Reading a minibinder interface on a leucine-rich repeat protein

The target, a leucine-rich repeat protein from Brachyspira intermedia: MLNKITFSEKSKLEYIGELAFSYSTVKEIVIPASVKSIGRKPFGSSLTTVTYLGTKPNTIMNNKNVFDDCVNLKTLLIPNAEDPDDPAWKTFLGHNFTDIRKQ

The starting binder, 65 residues long: GRTLIIEDDVFRRKQAEAERQRTPVMVAVDDPAEARRRGVTPRVDGDTLTLTIAGVDYPFRLVPN

Here is the predicted structure of the unmutated complex.
């Protein structure tokens, strides 16, 4: 049973397309620091946790409807955040996270 | 549980094919019935999840959490 999706450690991926993981039952996904754009609804409804490897909350410019239907998503992990207390993290990619940790 | 590790080259090829076909990208479809409905044949062989679509294989690595 898949629980988590990540990319290779040195990923240079810039784009995550529409519905890329929307049919997956994973609870966790890691978004590489290199990502600049995310299409609509790429993630499934089982998602509880996103890890973002980027340093700033506003690097990803295309963010419409990214977390629509992610009714279980509560946690944002930002291990590389330059300013983990930046209030913009609370609404990262348009989602109201209730558990934000640098970890 | 298991972690799916995605290589950029494999993911980029899957996205490009989805764009050409005007279909969802569809990675990590882990329910066999849903995969069949979407025309995706998943196969796990050891540490590799391979998705086959229209005769083209997309391999991804699986590791323990």
């Amino acid at each position: 049973m898949l629980n988590k999706i990540t990319f290779s450690e040195k990923s240079k991926l810039e784009y995550i397309g529409e519905l890329a993981f929307s049919y997956s039952t994973v609870k966790e996904i890691v978004i590489p620091a290199s990502v600049k754009s995310i299409g609509r609804k790429p993630f499934g409804s089982s998602l509880t946790t996103v890890t973002y490897l980027g340093t700033k909350p506003n690097t990803i410019m295309n963010n419409k409807n990214v977390f629509d239907d992610c009714v279980n998503l509560k946690t944002l992990l930002i291990p590389n955040a330059e300013d983990p207390d930046d209030p913009a993290w609370k609404t990262f990619l348009g989602h109201n996270f209730t558990d934000i940790r640098k970890q | 549980g298991r972690t799916l590790i995605i290589e950029d080259d494999v993911f980029r090829r899957k996205q490009a094919e989805a764009e050409r076909q005007r279909t969802p990208v569809m990675v990590a479809v882990d329910d066999p019935a849903e995969a069949r409905r979407r025309g995706v044949t998943p196969r796990v062989d050891g540490d590799t999840l391979t998705l086959t679509i229209a005769g083209v294989d997309y391999p991804f690595r699986l590791v323990p959490n």

The site lies between target M1 and T25, comprising a strand from K4 to F7 and the loops around it. The binder's first strand pairs with that strand, its first helix lies against target S11 to F21, and its loop from P24 to D30 runs past target L19 to T25. All structures and effects here are computed, not measured, with each effect drawn from a comparison of modelled interfaces. Every step mutates the incumbent, the best binder so far.

1. How do R2Y, E7Q and D8R together rate for affinity: positive, negative or null? Prediction: strongly negative. In the incumbent, D8 sits at the start of the first helix, hydrogen-bonding to target S11 and the backbone of K12 and L13, while E7 bonds to target S8. The variant has no reliable pose. Reversing the charge at position 8 is a plausible cause, though any of the mutations could contribute.

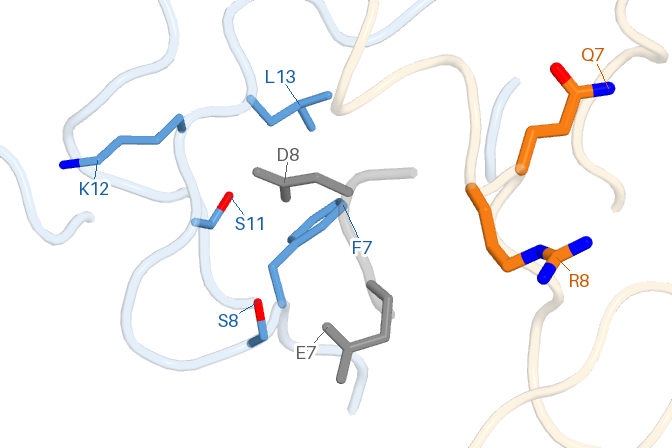
D8R and E7Q, overlaid on the earlier pose near target S8, S11, K12 and L13, with old side chains gray, new ones orange and target residues blue. In every panel, a dashed line is a polar contact in that particular model; some don't hold up in repeat predictions, and the text doesn't count them.

2. Would ordering D8Y with E34M give a better binder? Prediction: no, a far worse one. The model cannot place it with confidence. E34, in the second helix, formerly rested against target Y23, and a bulky tyrosine probably cannot reproduce the close polar contacts of D8.

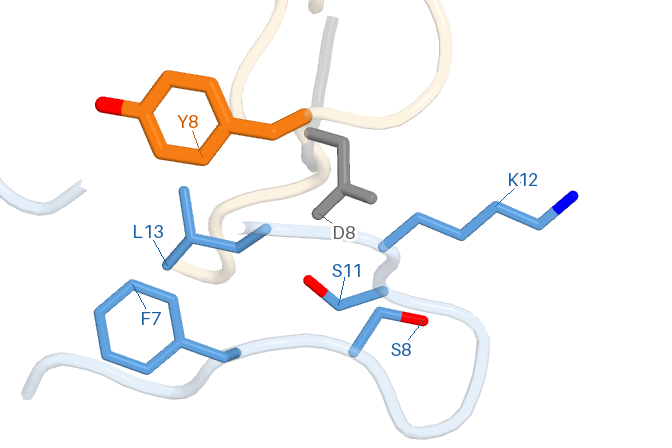
D8Y beside target S11, K12 and L13.

3. If built, would a variant with D8G, V25I and D30T beat the incumbent? Prediction: it would fall far short. No dependable pose emerges. Glycine removes the D8 side chain altogether, while the other mutations alter loop residues that met target G17 and A20 (V25) and target L2 and T25 (D30).

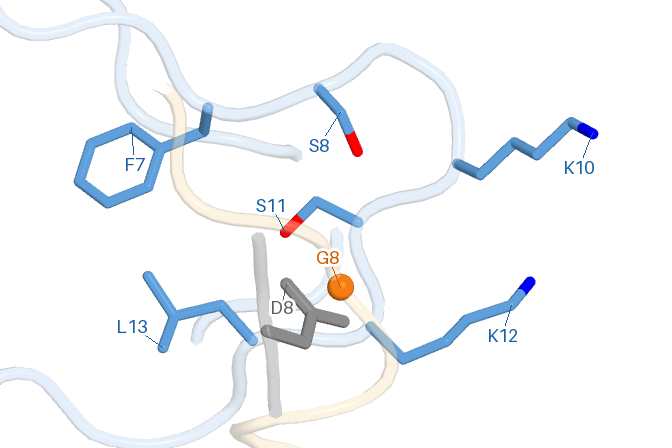
D8G beside target S11, K12 and L13.

4. Would a variant with R2N, Q15L and A28Q bind the target better or worse than the incumbent? Prediction: much worse. Its placement is uncertain. Leucine cannot make the side-chain hydrogen bonds from Q15 to the backbone of target Y15 and G17, and glutamine may crowd the spot where A28 met target I5 and S24.

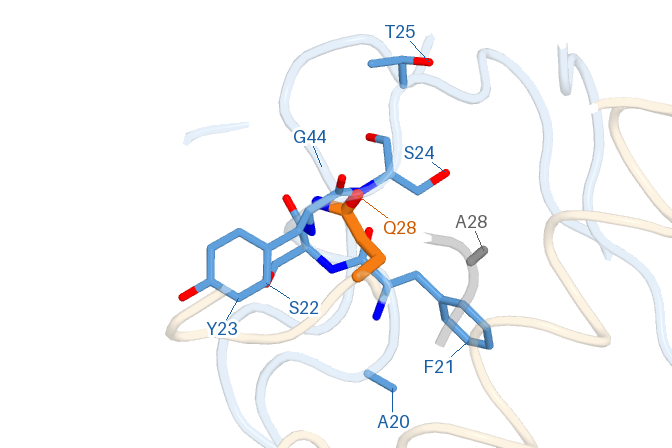
A28Q, overlaid on the earlier pose near target F21, Y23, S24 and T25.

5. Were the binder to carry I5V and A28G, how would it fare? Prediction: likely better than the incumbent. Binder V5 leans on target T6 just as isoleucine did. G28 gives up contact with target I5 but keeps its backbone bond to target S24. The contacts do not explain the gain, although glycine may let the loop bend more comfortably. Both mutations are carried forward.

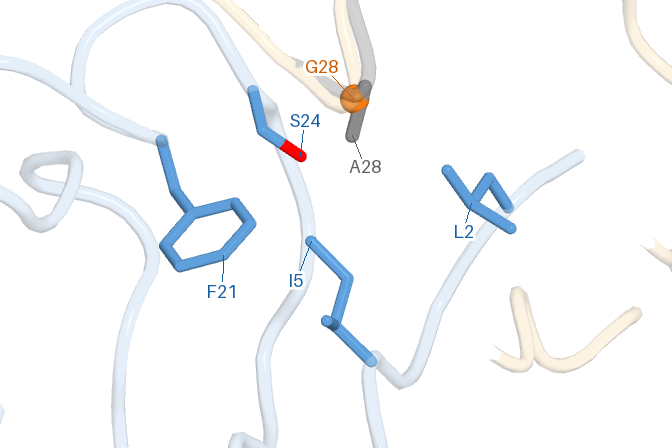
A28G near target I5, F21 and S24.

6. What do R2Q and L4F do to binding? Prediction: they weaken it greatly. The model finds no settled arrangement. Both sit in the pairing strand, where R2 bonds through its backbone to target M1 and N3, and L4 nestles against target L2 and I5. A rigid phenyl ring may be too large there.

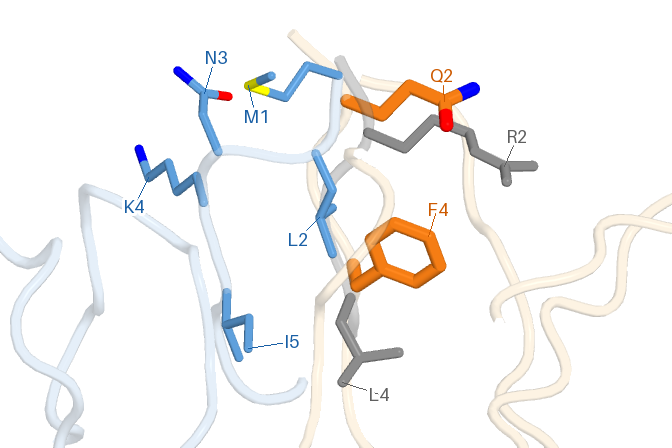
L4F and R2Q along target M1 to I5.

7. Are M26F and V27I together positive, negative or null for affinity? Prediction: positive. F26 keeps methionine's contact with target Y23 and reaches target L19. I27 retains the backbone bond to target A20 and the contact with F21, and now also presses against A20. Binder G28 and D30 gain hydrogen bonds too. Fuller hydrophobic coverage probably seats the loop better, and the pair joins the incumbent.

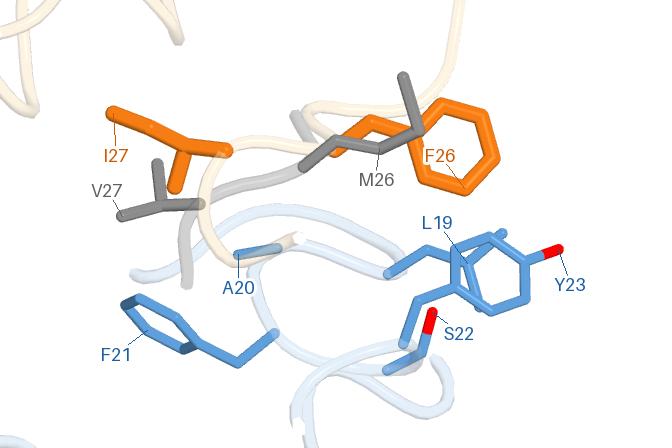
M26F and V27I against target L19, A20, F21 and Y23.

8. Would ordering F26A with R38H buy an improvement? Prediction: no, a worse binder. A26 still touches target Y23 and gains a backbone bond to target A20, but loses L19. H38 stays against target Y23 without arginine's hydrogen bond, and binder V25 lets go of target G17 and E18. Removing the ring may leave the loop less well supported.

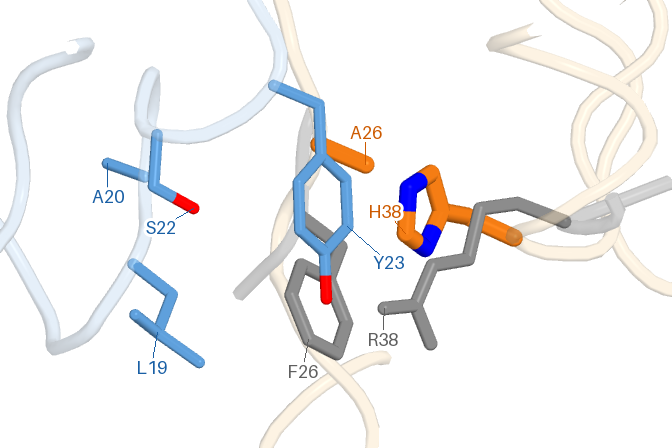
F26A and R38H near target L19, A20 and Y23.

9. Would a variant with Q15Y and D31I outdo the incumbent? Prediction: no, it would trail by a wide margin. The new tyrosine lies against target Y15 and G17 but forfeits glutamine's hydrogen bonds to their backbone. I31 leaves target T25 and only grazes Y23, and binder V25 and F26 lose contacts. Exposed backbone probably suits an amide partner better than a ring.

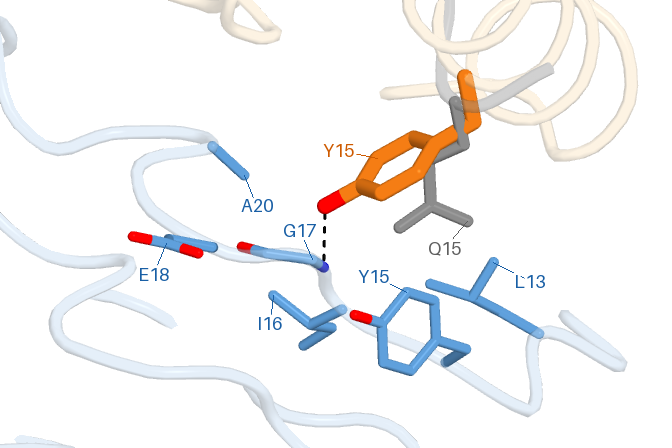
Q15Y beside target Y15, I16 and G17.

10. Would F11Y with V25L bind better or worse? Prediction: worse. F11 fills a hydrophobic patch formed by target F7, L13, I16, A20 and F21. Tyrosine keeps only F7 and L13 and bonds to the target G17 backbone, while binder Q15 loses its hydrogen bonds. L25 retains only target A20. The added hydroxyl may pull the ring out of its seat.

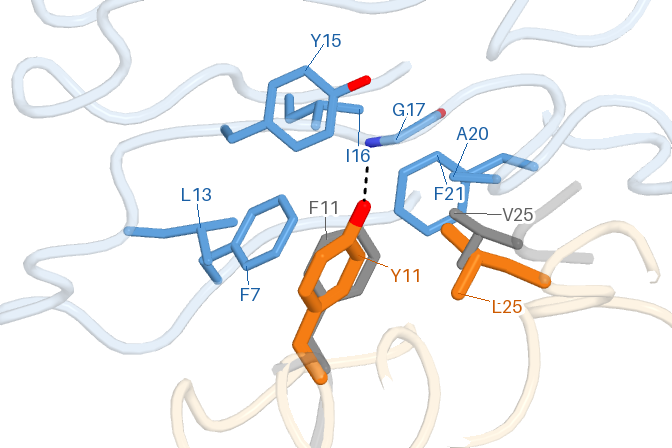
F11Y and V25L among target F7, L13, I16, G17, A20 and F21.

11. How would the binder fare with L4M, D8N and F26H? Prediction: likely far worse. No credible pose remains. Asparagine keeps the shape of D8 without its charge, methionine loosens the side chain facing target L2 and I5, and histidine brings polarity to target L19 and Y23. Their effects cannot be separated.

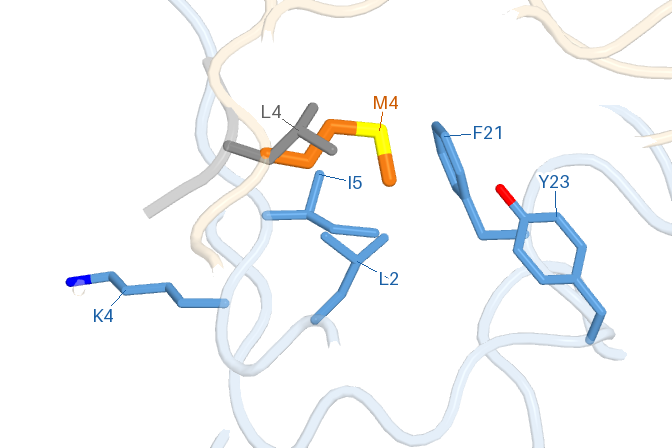
L4M near target L2, K4 and I5.

12. What do G28A and D30Q do to binding? Prediction: they weaken it. A28 loses glycine's backbone bonds to target A20 and S24, merely brushing Y23 and T25. Q30 keeps a hydrogen bond to target T25 but drops L2 and S24. Contacts shift along binder P24 to F26, suggesting that the whole loop moves.

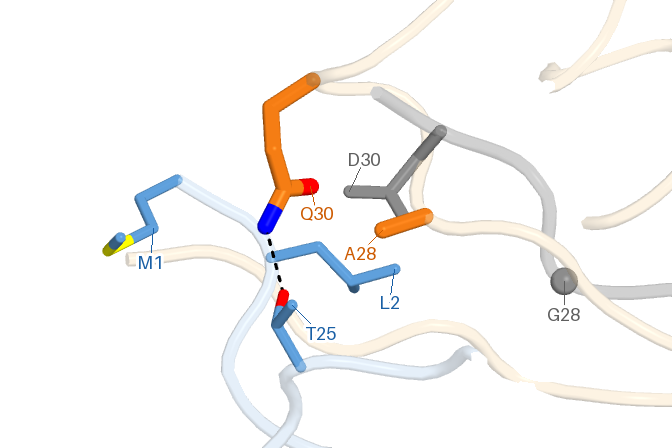
D30Q and G28A, with the old binder overlaid on the new pose, near target M1, L2 and T25.

13. How do K14L, V25P and R38H rate for affinity? Prediction: strongly positive. P25 sits against target L19 and A20, giving up valine's contact with G17 and backbone bond to E18. Binder P24 now reaches target Y23, and D30 gains a backbone bond to it. Position 14 has no lasting target contact before or after, and H38 loses arginine's hold on Y23. Consecutive prolines may preshape the loop, but proline is not tested alone. All three mutations are kept.

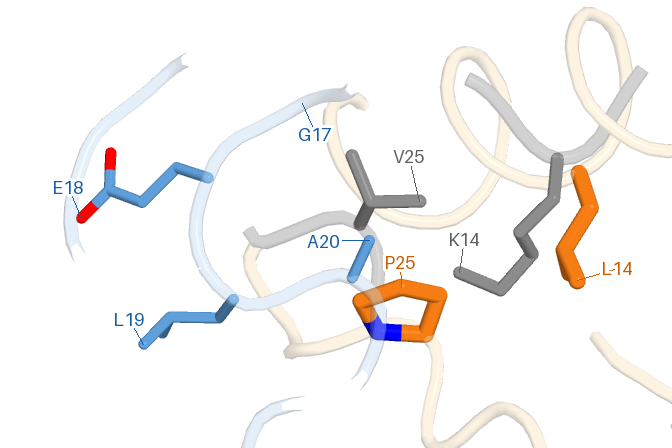
V25P and K14L, shown with target G17, E18, L19 and A20.

14. Would ordering T3N, I27L and V29Q give a better binder? Prediction: no, a worse one. N3 in the binder keeps target K4 but loses T6. L27 still meets target F21, without the backbone bond to A20. Q29 gains contact with target Y23, yet binder D30 loses its bond there. The beta-branched threonine and isoleucine may hold an extended backbone better.

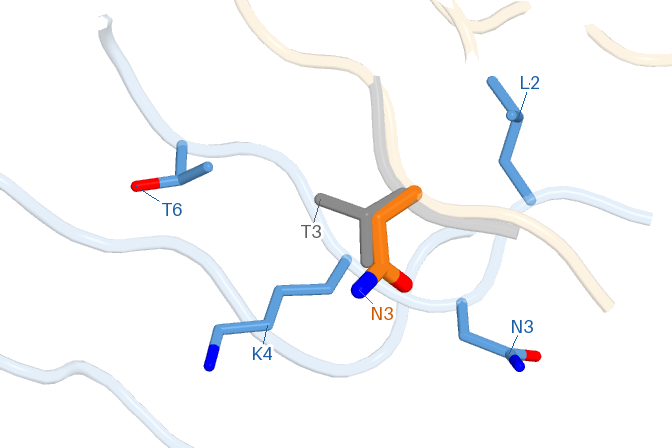
T3N near target K4 and T6.

15. If built, would a variant with E7R, F26Y and N65S beat the incumbent? Prediction: probably not; it would fall short. R7 loses the hydrogen bond to target S8, and the terminal S65 loses the one to target N3. Y26 meets target Y23 as phenylalanine did, while binder D30 loses its backbone bond to that residue. The missing polar contacts could account for the decline.

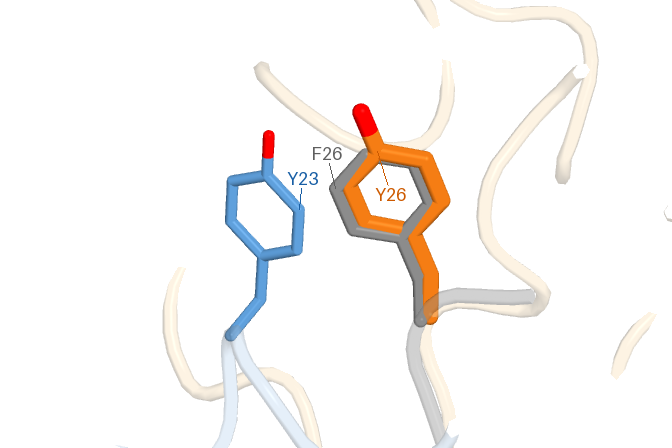
F26Y beside target Y23.

16. Would a variant with D8Q, D30E and E34D bind the target more tightly or more weakly than the incumbent? Prediction: more weakly. Q8 still bonds to the backbone of target K12 and L13 but misses S11. E30 touches target T25 without aspartate's hydrogen bonds to Y23 and T25, and the shorter D34 no longer holds target Y23. Side-chain length seems to matter somewhere in this set.

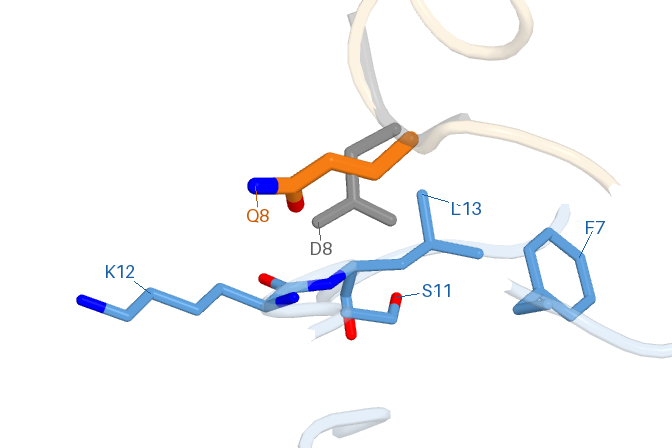
D8Q beside target S11, K12 and L13.

17. Were the binder to carry R2W, F26Y and G28A, how would it fare? Prediction: likely worse. W2 adds packing against target M1 and L2 and further backbone bonds along the strand. Y26 and A28 keep their predecessors' contacts with target Y23 and S24, respectively, but binder D30 loses its hydrogen bonds to target Y23 and T25. A disturbed loop may outweigh the extra strand contacts.

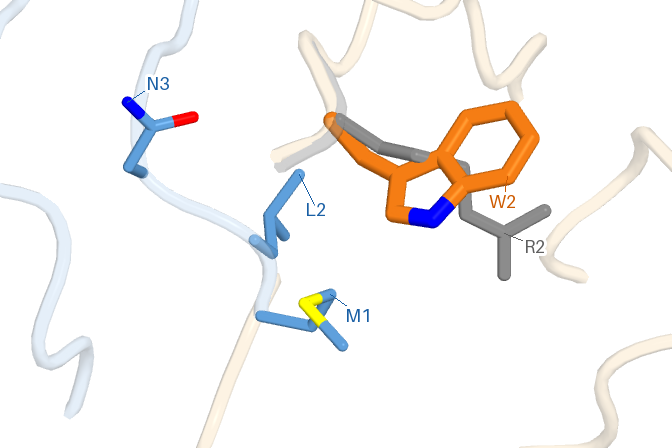
R2W against target M1, L2 and N3.

18. What do I6M and D30E do to binding? Prediction: nothing notable; it holds steady. M6 preserves the strand pairing and the packing on target I5, F7 and F21, and adds T6. E30 loses its hydrogen bonds and scarcely reaches target T25. Either those bonds are dispensable or methionine compensates, so D30E alone may not explain step 16. The incumbent stays.

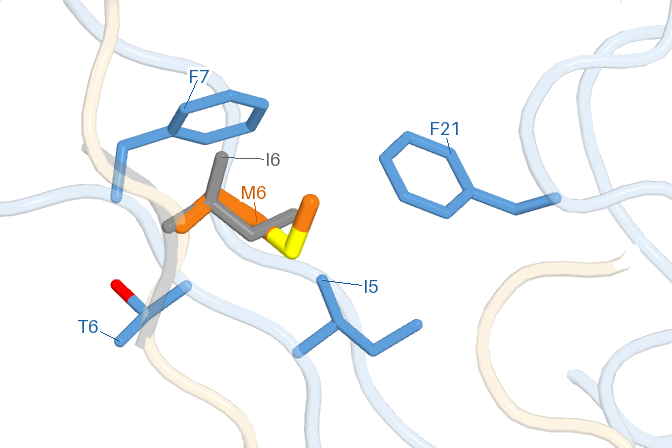
I6M against target I5, T6, F7 and F21.

The best design is that of step 13, carrying I5V, K14L, V25P, M26F, V27I, A28G and R38H. Its modelled interface is confident, and it is predicted to bind far better than the start.

Final sequence: GRTLVIEDDVFRRLQAEAERQRTPPFIGVDDPAEARRHGVTPRVDGDTLTLTIAGVDYPFRLVPN

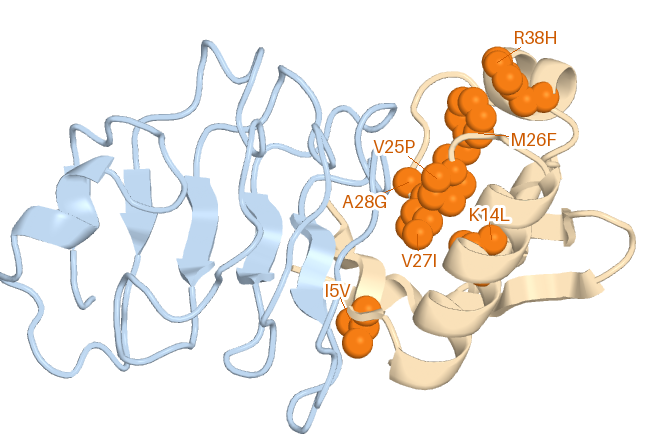
The final complex, with the target pale blue, the binder pale orange and side chains that differ from the start as orange spheres.

What does this target want? Because mutations always arrive in groups, each preference is an inference. The predictions favor a binder strand paired with target M1 to S8, with L4 and an aliphatic or methionine side chain at position 6 covering target L2, I5, F7 and F21. In the first helix they favor F11 on the hydrophobic patch, flanked by polar partners for the target backbone: D8 at K12 and L13, and Q15 at Y15 and G17. Along target L19 to T25 they favor a hydrophobic binder loop of P24, P25, F26 and I27, followed by G28, with some latitude at D30.

They argue against replacing D8 or Q15, since every variant that does so falls behind. The same holds for adding a hydroxyl to F11 or F26, shrinking F26, or restoring a side chain at position 28.